Biochemist: The target is a sigma-70 family RNA polymerase sigma factor from Cyanobacteriota.

Target sequence: MNVIDQQLKQLAQEAQQHPPRSKQRQQALAKLLGAIQQSGKLTRPYPGQFHGFYEDIYDEAKQRLFCYICERIDDYNPSFEVLQWVNFLLKQRFFMEASRSMMPTVHKGIDAKRVKRLTLDDLEKNNPAEVNPQLTPSLSQEIIHYLETDPEGLFNQTYTSNQPAANFQFLALKLLSGYSWKEISEELGIKISTLSSFYQRCLTKFSPKLREYLSS

Starting minibinder: SLYEEMYEILEEAVEDGIPLSDLTDVFELFAPELDDDEDPDDNEEYIEVADQMAELSMIFIILQAQQ

Predicted starting complex, target first:
Amino acid sequence: MNVIDQQLKQLAQEAQQHPPRSKQRQQALAKLLGAIQQSGKLTRPYPGQFHGFYEDIYDEAKQRLFCYICERIDDYNPSFEVLQWVNFLLKQRFFMEASRSMMPTVHKGIDAKRVKRLTLDDLEKNNPAEVNPQLTPSLSQEIIHYLETDPEGLFNQTYTSNQPAANFQFLALKLLSGYSWKEISEELGIKISTLSSFYQRCLTKFSPKLREYLSS
Amino acid sequence: SLYEEMYEILEEAVEDGIPLSDLTDVFELFAPELDDDEDPDDNEEYIEVADQMAELSMIFIILQAQQ
Repeated sequence: MNVIDQQLKQLAQEAQQHPPRSKQRQQALAKLLGAIQQSGKLTRPYPGQFHGFYEDIYDEAKQRLFCYICERIDDYNPSFEVLQWVNFLLKQRFFMEASRSMMPTVHKGIDAKRVKRLTLDDLEKNNPAEVNPQLTPSLSQEIIHYLETDPEGLFNQTYTSNQPAANFQFLALKLLSGYSWKEISEELGIKISTLSSFYQRCLTKFSPKLREYLSS
Repeated sequence: SLYEEMYEILEEAVEDGIPLSDLTDVFELFAPELDDDEDPDDNEEYIEVADQMAELSMIFIILQAQQ
């Protein structure tokens, strides 16, 4: 835990200790939002996408996030870092909500696909050593733990291409760490189409177990 | 973007209680048509859809667990 994470946690807990709408809570929330923004550690989701619209979408997403923090600070679980909580919400909820509200024609299927055919050249390839913690929120940490422990041995035993190394546990952990199918394909010597199809079948097979674990 | 469109479909699918297997069929709407002799691994658009499907499918499971 670094200094900024400790500072943000203290401010969030200070806000939680005062009644809703109290002056003391509002002051703690203002300090919290200021510190979050000044930290420079808010994620910038989907870099290189939404050309021409990105900054407007991001600004709207931040406004929605800050509004939510002020209304729902009591939902913050101090067992996790504030940045983990807010960056999960920013990427998984508020950025997508903002993009939907600001690009309504994007909702219309085929034309939206043509407008959104973003080039892979505009995106930096993920590197395992450079996997951004904001892309692995606390729920992702729970899933990673379950996949790593594999308590029934099922994830490791389910493999493709007669290669035990090409198993669901390995693929899922690689993907959650930010590797692309191209990188995994090169490592295993198995086609992307084979790996992708296998992974989707495994997710369908194991999704009840994954949901049960996350719900407990 | 492709990600954004797939994510919107994913959100609706979670709200409607649609199973992951049905969502895979919806994701195929974004996949390019391939010639019979075309190797999917040589098609950059196919690869992009495959990467997005993998990410969004796990997010779908997480969102379902929060319901």

All structures and binding outcomes here are computed predictions, not measurements.

What happens with binder mutations L to W at position 29, A to L at 54 and Q to Y at 64?

Structural biologist: Predicted affinity falls sharply, and the variant has no reliable placement. In the parent, A54 nestles against target L175, W181 and Y199, and Q64 hydrogen-bonds to target R211. Leucine may crowd the first site, but its effect isn't isolated.

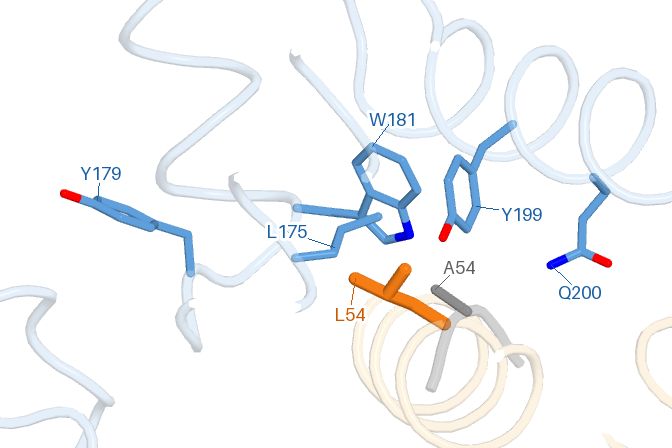
A to L at position 54 on the parent's pose, with the old side chain gray, the new orange, and target residues including L175, W181 and Y199 blue. In every panel, a dashed line is a polar contact in that particular model; a bond that most other predictions lack is treated as absent in the text.

Biochemist: And Y to W at position 3, E to Y at 12 and A to M at 54?

Structural biologist: That ranks far worse. W3 adds target Q49 as a neighbor, and Y12 makes no lasting contact. M54 keeps alanine's partners, but the binder shifts and its A65 leaves target R211, suggesting methionine needs too much room.

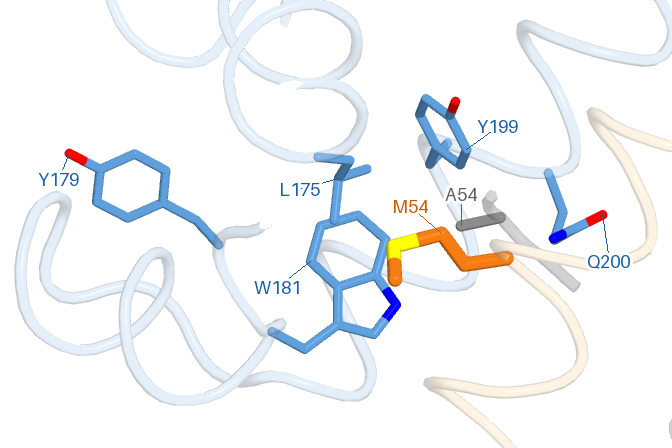
A to M at position 54, beside target L175, W181 and Y199.

Biochemist: What about Y to L at position 3, L to N at 20 and D to N at 41?

Structural biologist: The predicted effect is negative. Position 20 trades hydrophobic contact with target L203 for a hydrogen bond to R211. N41 still bonds to the target's I192 backbone and gains S185, but loses K191 and S193. The new bonds apparently don't repay the losses.

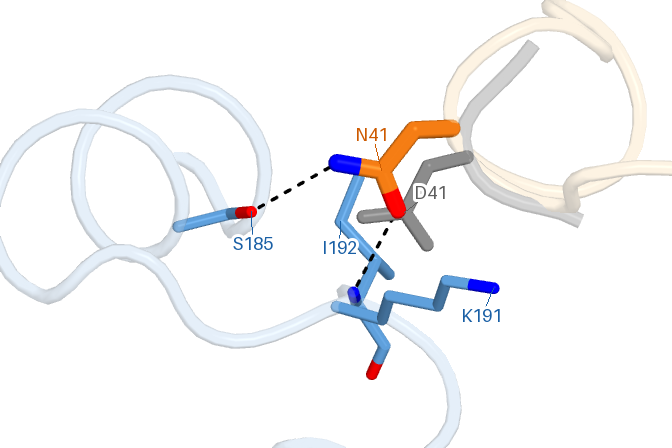
D to N at position 41, overlaid on the new pose near target S185, K191 and I192.

Biochemist: E to D at position 44, with M to F at 53?

Structural biologist: Predicted affinity is essentially unchanged, so the parent stays. Position 44 remains off the interface, and phenylalanine lies against target Q200 as methionine does. Binder T24 and F27 also reach Q200, perhaps offsetting its lost hydrogen bond with binder S57.

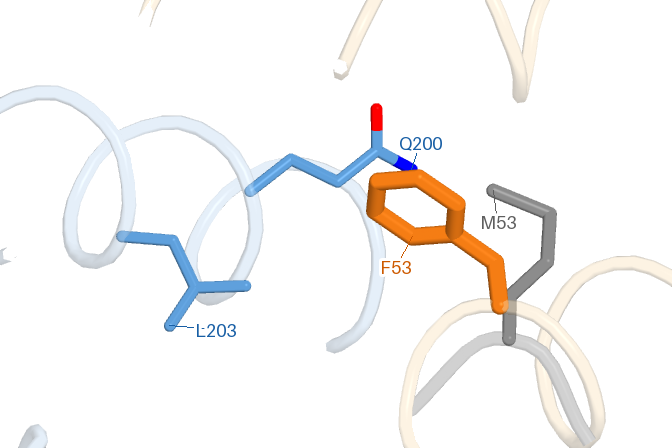
M to F at position 53, with target Q200 and L203.

Biochemist: How about Y to V at position 3, P to V at 40 and E to D at 48?

Structural biologist: This variant ranks worse and sits differently. V3 loses contact with the target's Y46, while position 48 has no partner either way. V40 still meets target S193, though removing proline may loosen the binder's loop.

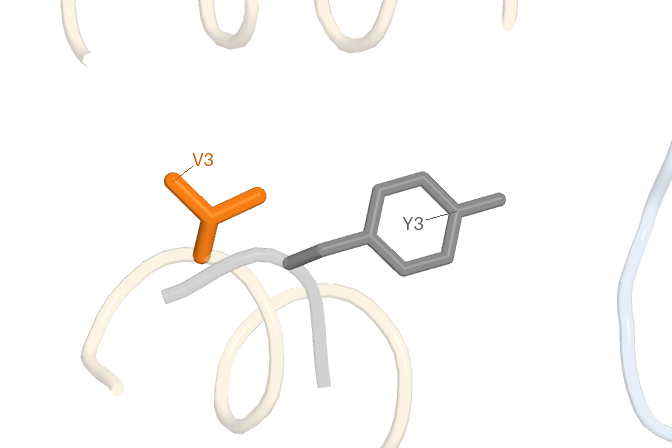
Y to V at position 3, overlaid on the new pose, with no target residue nearby.

Biochemist: D to N at position 16, S to E at 21 and Q to L at 52?

Structural biologist: The predicted effect is neutral, and they aren't kept. E21 rests more fully on target T204 than serine does, while positions 16 and 52 lack steady contacts before and after.

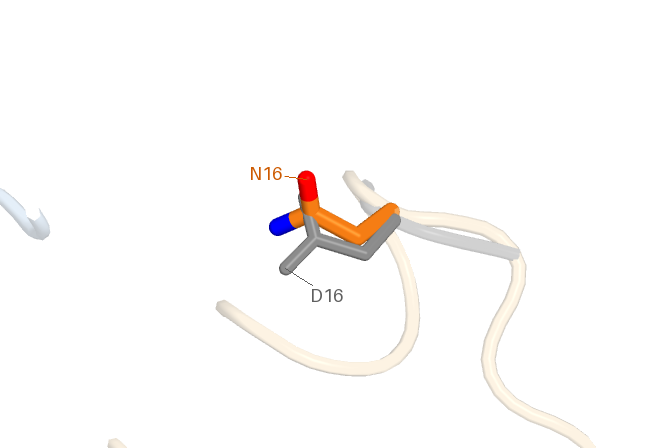
D to N at position 16, overlaid on the new pose, with no target residue in range.

Biochemist: What follows from Y to E at position 46 and A to E at 50?

Structural biologist: Predicted affinity falls steeply, leaving no dependable pose. The parent's third helix sets Y46 against target S193, and its A50 backbone hydrogen-bonds to target W181. Burying carboxylates there could be costly.

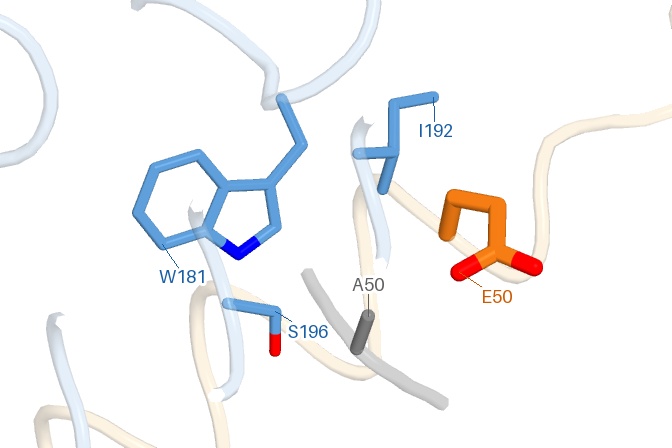
A to E at position 50 on the parent's pose, near target W181, I192 and S196.

Biochemist: And Y to E at position 3 with A to M at 54?

Structural biologist: It ranks far worse. E3 loses the target, and although M54 keeps its neighbors, binder D51 and A65 slip off target S180 and R211, respectively. Every enlargement at 54 fares badly, suggesting a tight site, though other mutations always come along.

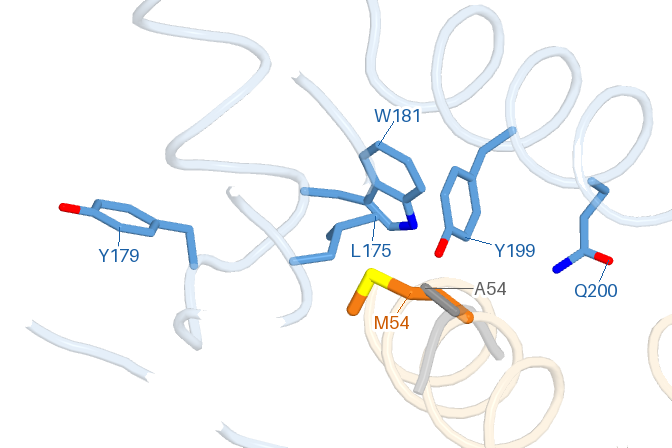
A to M at position 54, among target L175, Y179, W181 and Y199.

Biochemist: E to Q at position 5 and A to D at 65?

Structural biologist: Predicted affinity falls. Position 5 stays out of contact. A65 fits against target R211 and L214, with a backbone hydrogen bond to S215, whereas aspartate only grazes R211 and S215. Binder Q64 also loses R211. Charge seems ill suited to this partly nonpolar spot.

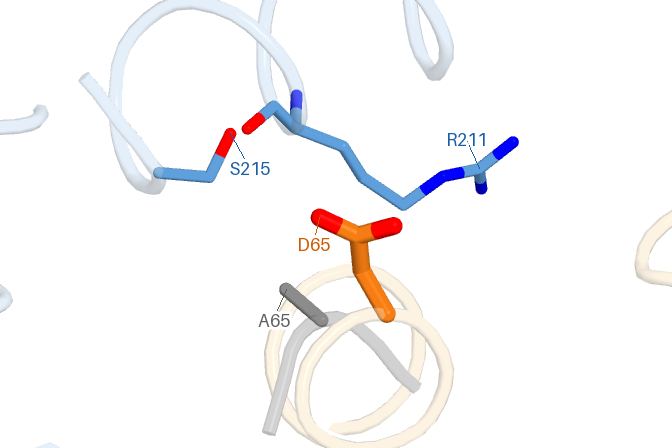
A to D at position 65, overlaid on the new pose beside target R211 and S215.

Biochemist: What about E to Q at position 4, E to D at 44 and Q to R at 64?

Structural biologist: Predicted affinity rises, and this becomes the parent. The mutated residues' contacts don't explain it: Q4 and D44 have no steady partners, and R64 gives up the hydrogen bond to target R211. The benefit may come from a shift that brings first-helix residues I9 and E12 onto target F88, and I9 onto Q92.

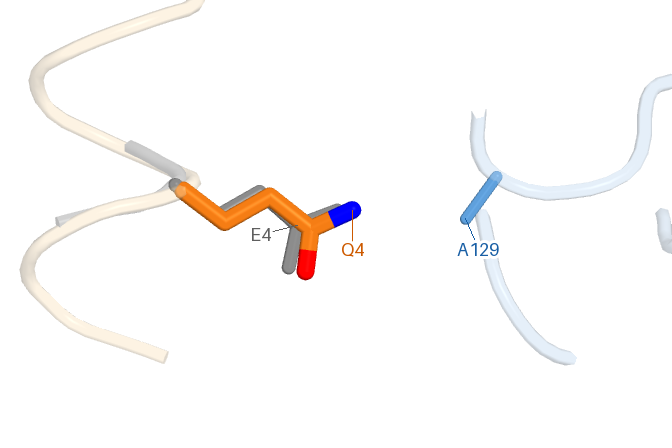
E to Q at position 4, overlaid on the new pose near target A129.

Biochemist: From that parent, Y to N at position 46 and D to F at 51?

Structural biologist: The predicted effect is strongly negative, with no trustworthy pose. D51 hydrogen-bonds to the target's W181 backbone, which phenylalanine's side chain cannot do. Losing tyrosine's packing against target S193 may also matter.

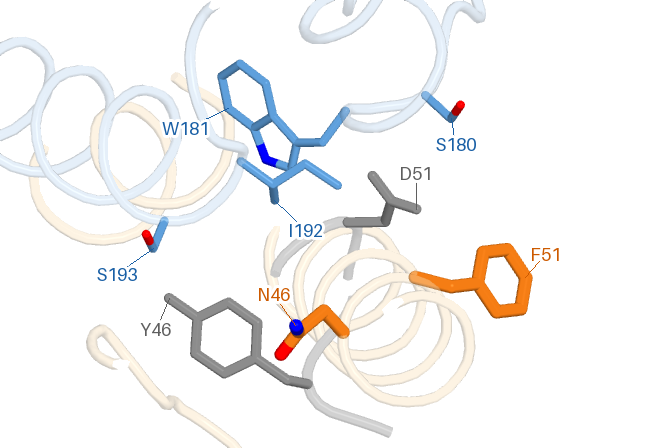
D to F at position 51 and Y to N at 46 on the parent's pose, with target S180, W181, I192 and S193.

Biochemist: D to A at position 51 and A to L at 65?

Structural biologist: That pair ranks far worse, and the binder repositions. A51 merely brushes target W181, without the hydrogen bond. L65 retains target R211 but loses L214 and S215, perhaps through bulk. Either mutation could be responsible.

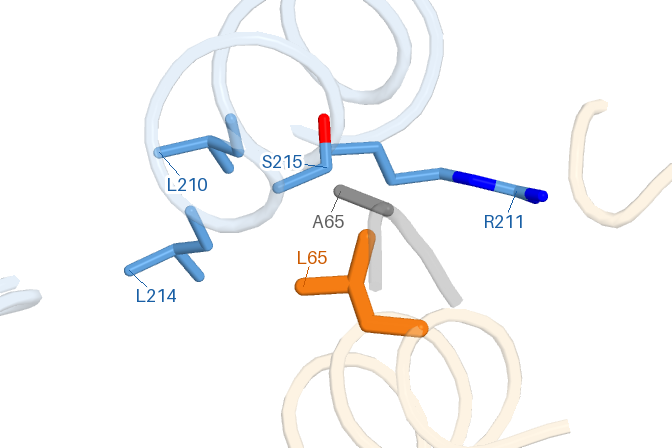
A to L at position 65, with target L210, R211, L214 and S215.

Biochemist: How do S to W at position 1, I to V at 18 and A to N at 50 fare?

Structural biologist: Predicted affinity falls, and the pose changes. W1 finds no partner, and the shorter V18 loses isoleucine's contacts with target W85 and F88. N50 adds a hydrogen bond to target S196, apparently too little compensation.

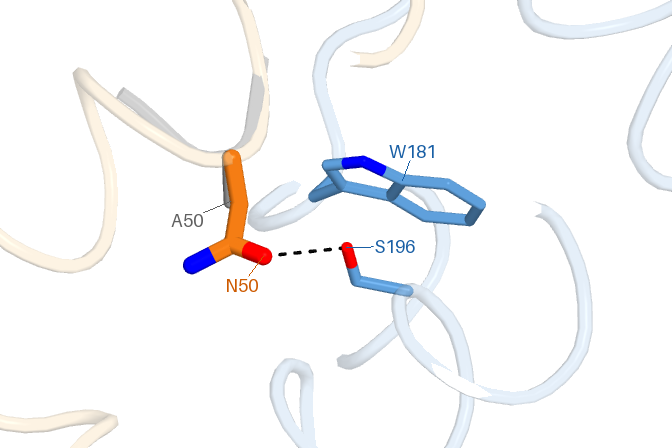
A to N at position 50, overlaid on the new pose by target W181 and S196.

Biochemist: E to Q at position 15 and E to L at 33?

Structural biologist: The variant ranks far worse and adopts another pose. Position 15 loses only glancing contacts, while leucine removes E33's salt bridge to target R100, plausibly the greater loss.

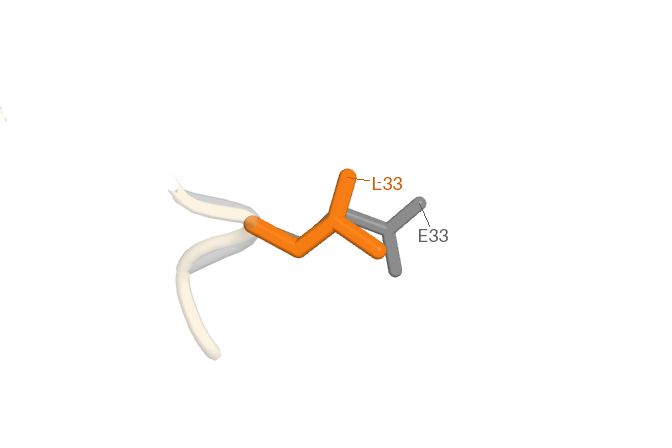
E to L at position 33, overlaid on the new pose, with no target residue close by.

Biochemist: A to E at position 31 and R to Q at 64?

Structural biologist: The predicted effect is positive, and both are kept. E31 has no steady contact, while the restored Q64 regains its hydrogen bond and packing with target R211. Binder E12 gains a salt bridge to target K91, and binder E15 and D16 hydrogen-bond to target Q84. So arginine may have been a passenger in the earlier gain, though no variant isolates it.

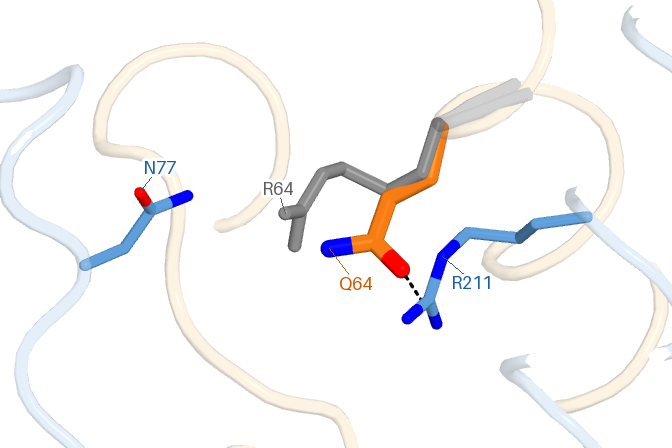
R to Q at position 64, with target N77 and R211.

Biochemist: And Y to F at position 7, F to D at 30 and D to W at 41?

Structural biologist: Predicted affinity falls a long way. F7 moves from target P133 to N132 and L135. D30 pairs with target R100 but approaches the like-charged D111. W41 still touches target I192 and S193 but loses aspartate's hydrogen bonds to both, a likely contributor.

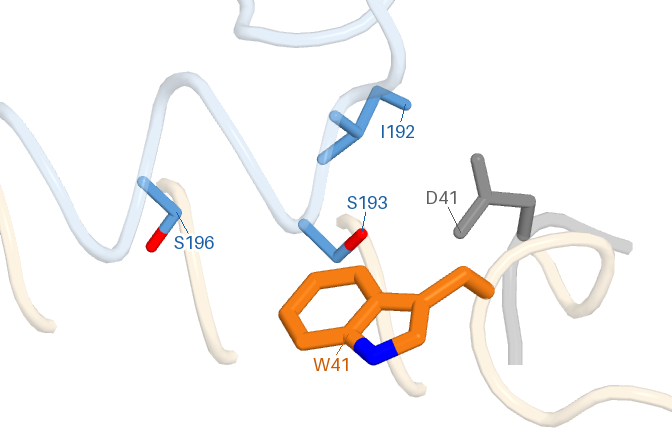
D to W at position 41, overlaid on the new pose near target I192, S193 and S196.

Biochemist: Which design is best overall?

Structural biologist: The one carrying E to Q at position 4, A to E at 31 and E to D at 44, which ranks far better than the start. In its modelled complex, only Q4 of the three holds steady contacts, with target K125 and V131, so much of the gain may be indirect.

Final sequence: SLYQEMYEILEEAVEDGIPLSDLTDVFELFEPELDDDEDPDDNDEYIEVADQMAELSMIFIILQAQQ

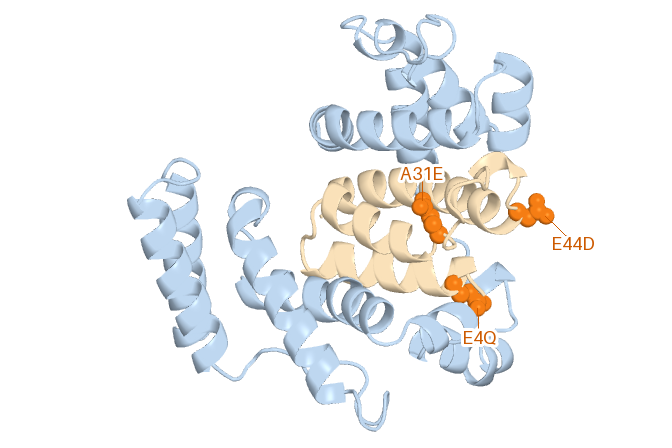
The final complex, with the target pale blue, the binder pale orange and the side chains changed from the start as orange spheres.

Biochemist: What does this target want from a binder?

Structural biologist: The predictions favor a third helix with small residues at 50, 54 and 65, tyrosine at 46, hydrophobic I61 and I62 facing the target's leucines, and Q64 reaching target R211. They favor aspartates at 41 and 51 for bonding to the target's backbone, nonpolar I9 and I18 against target F88, and glutamates at 12 and probably 33, toward target K91 and R100. Although mutations always come in groups here, the predictions argue against bulk or charge at those three alanines, and against exchanging the interface's acidic anchors for hydrophobic side chains.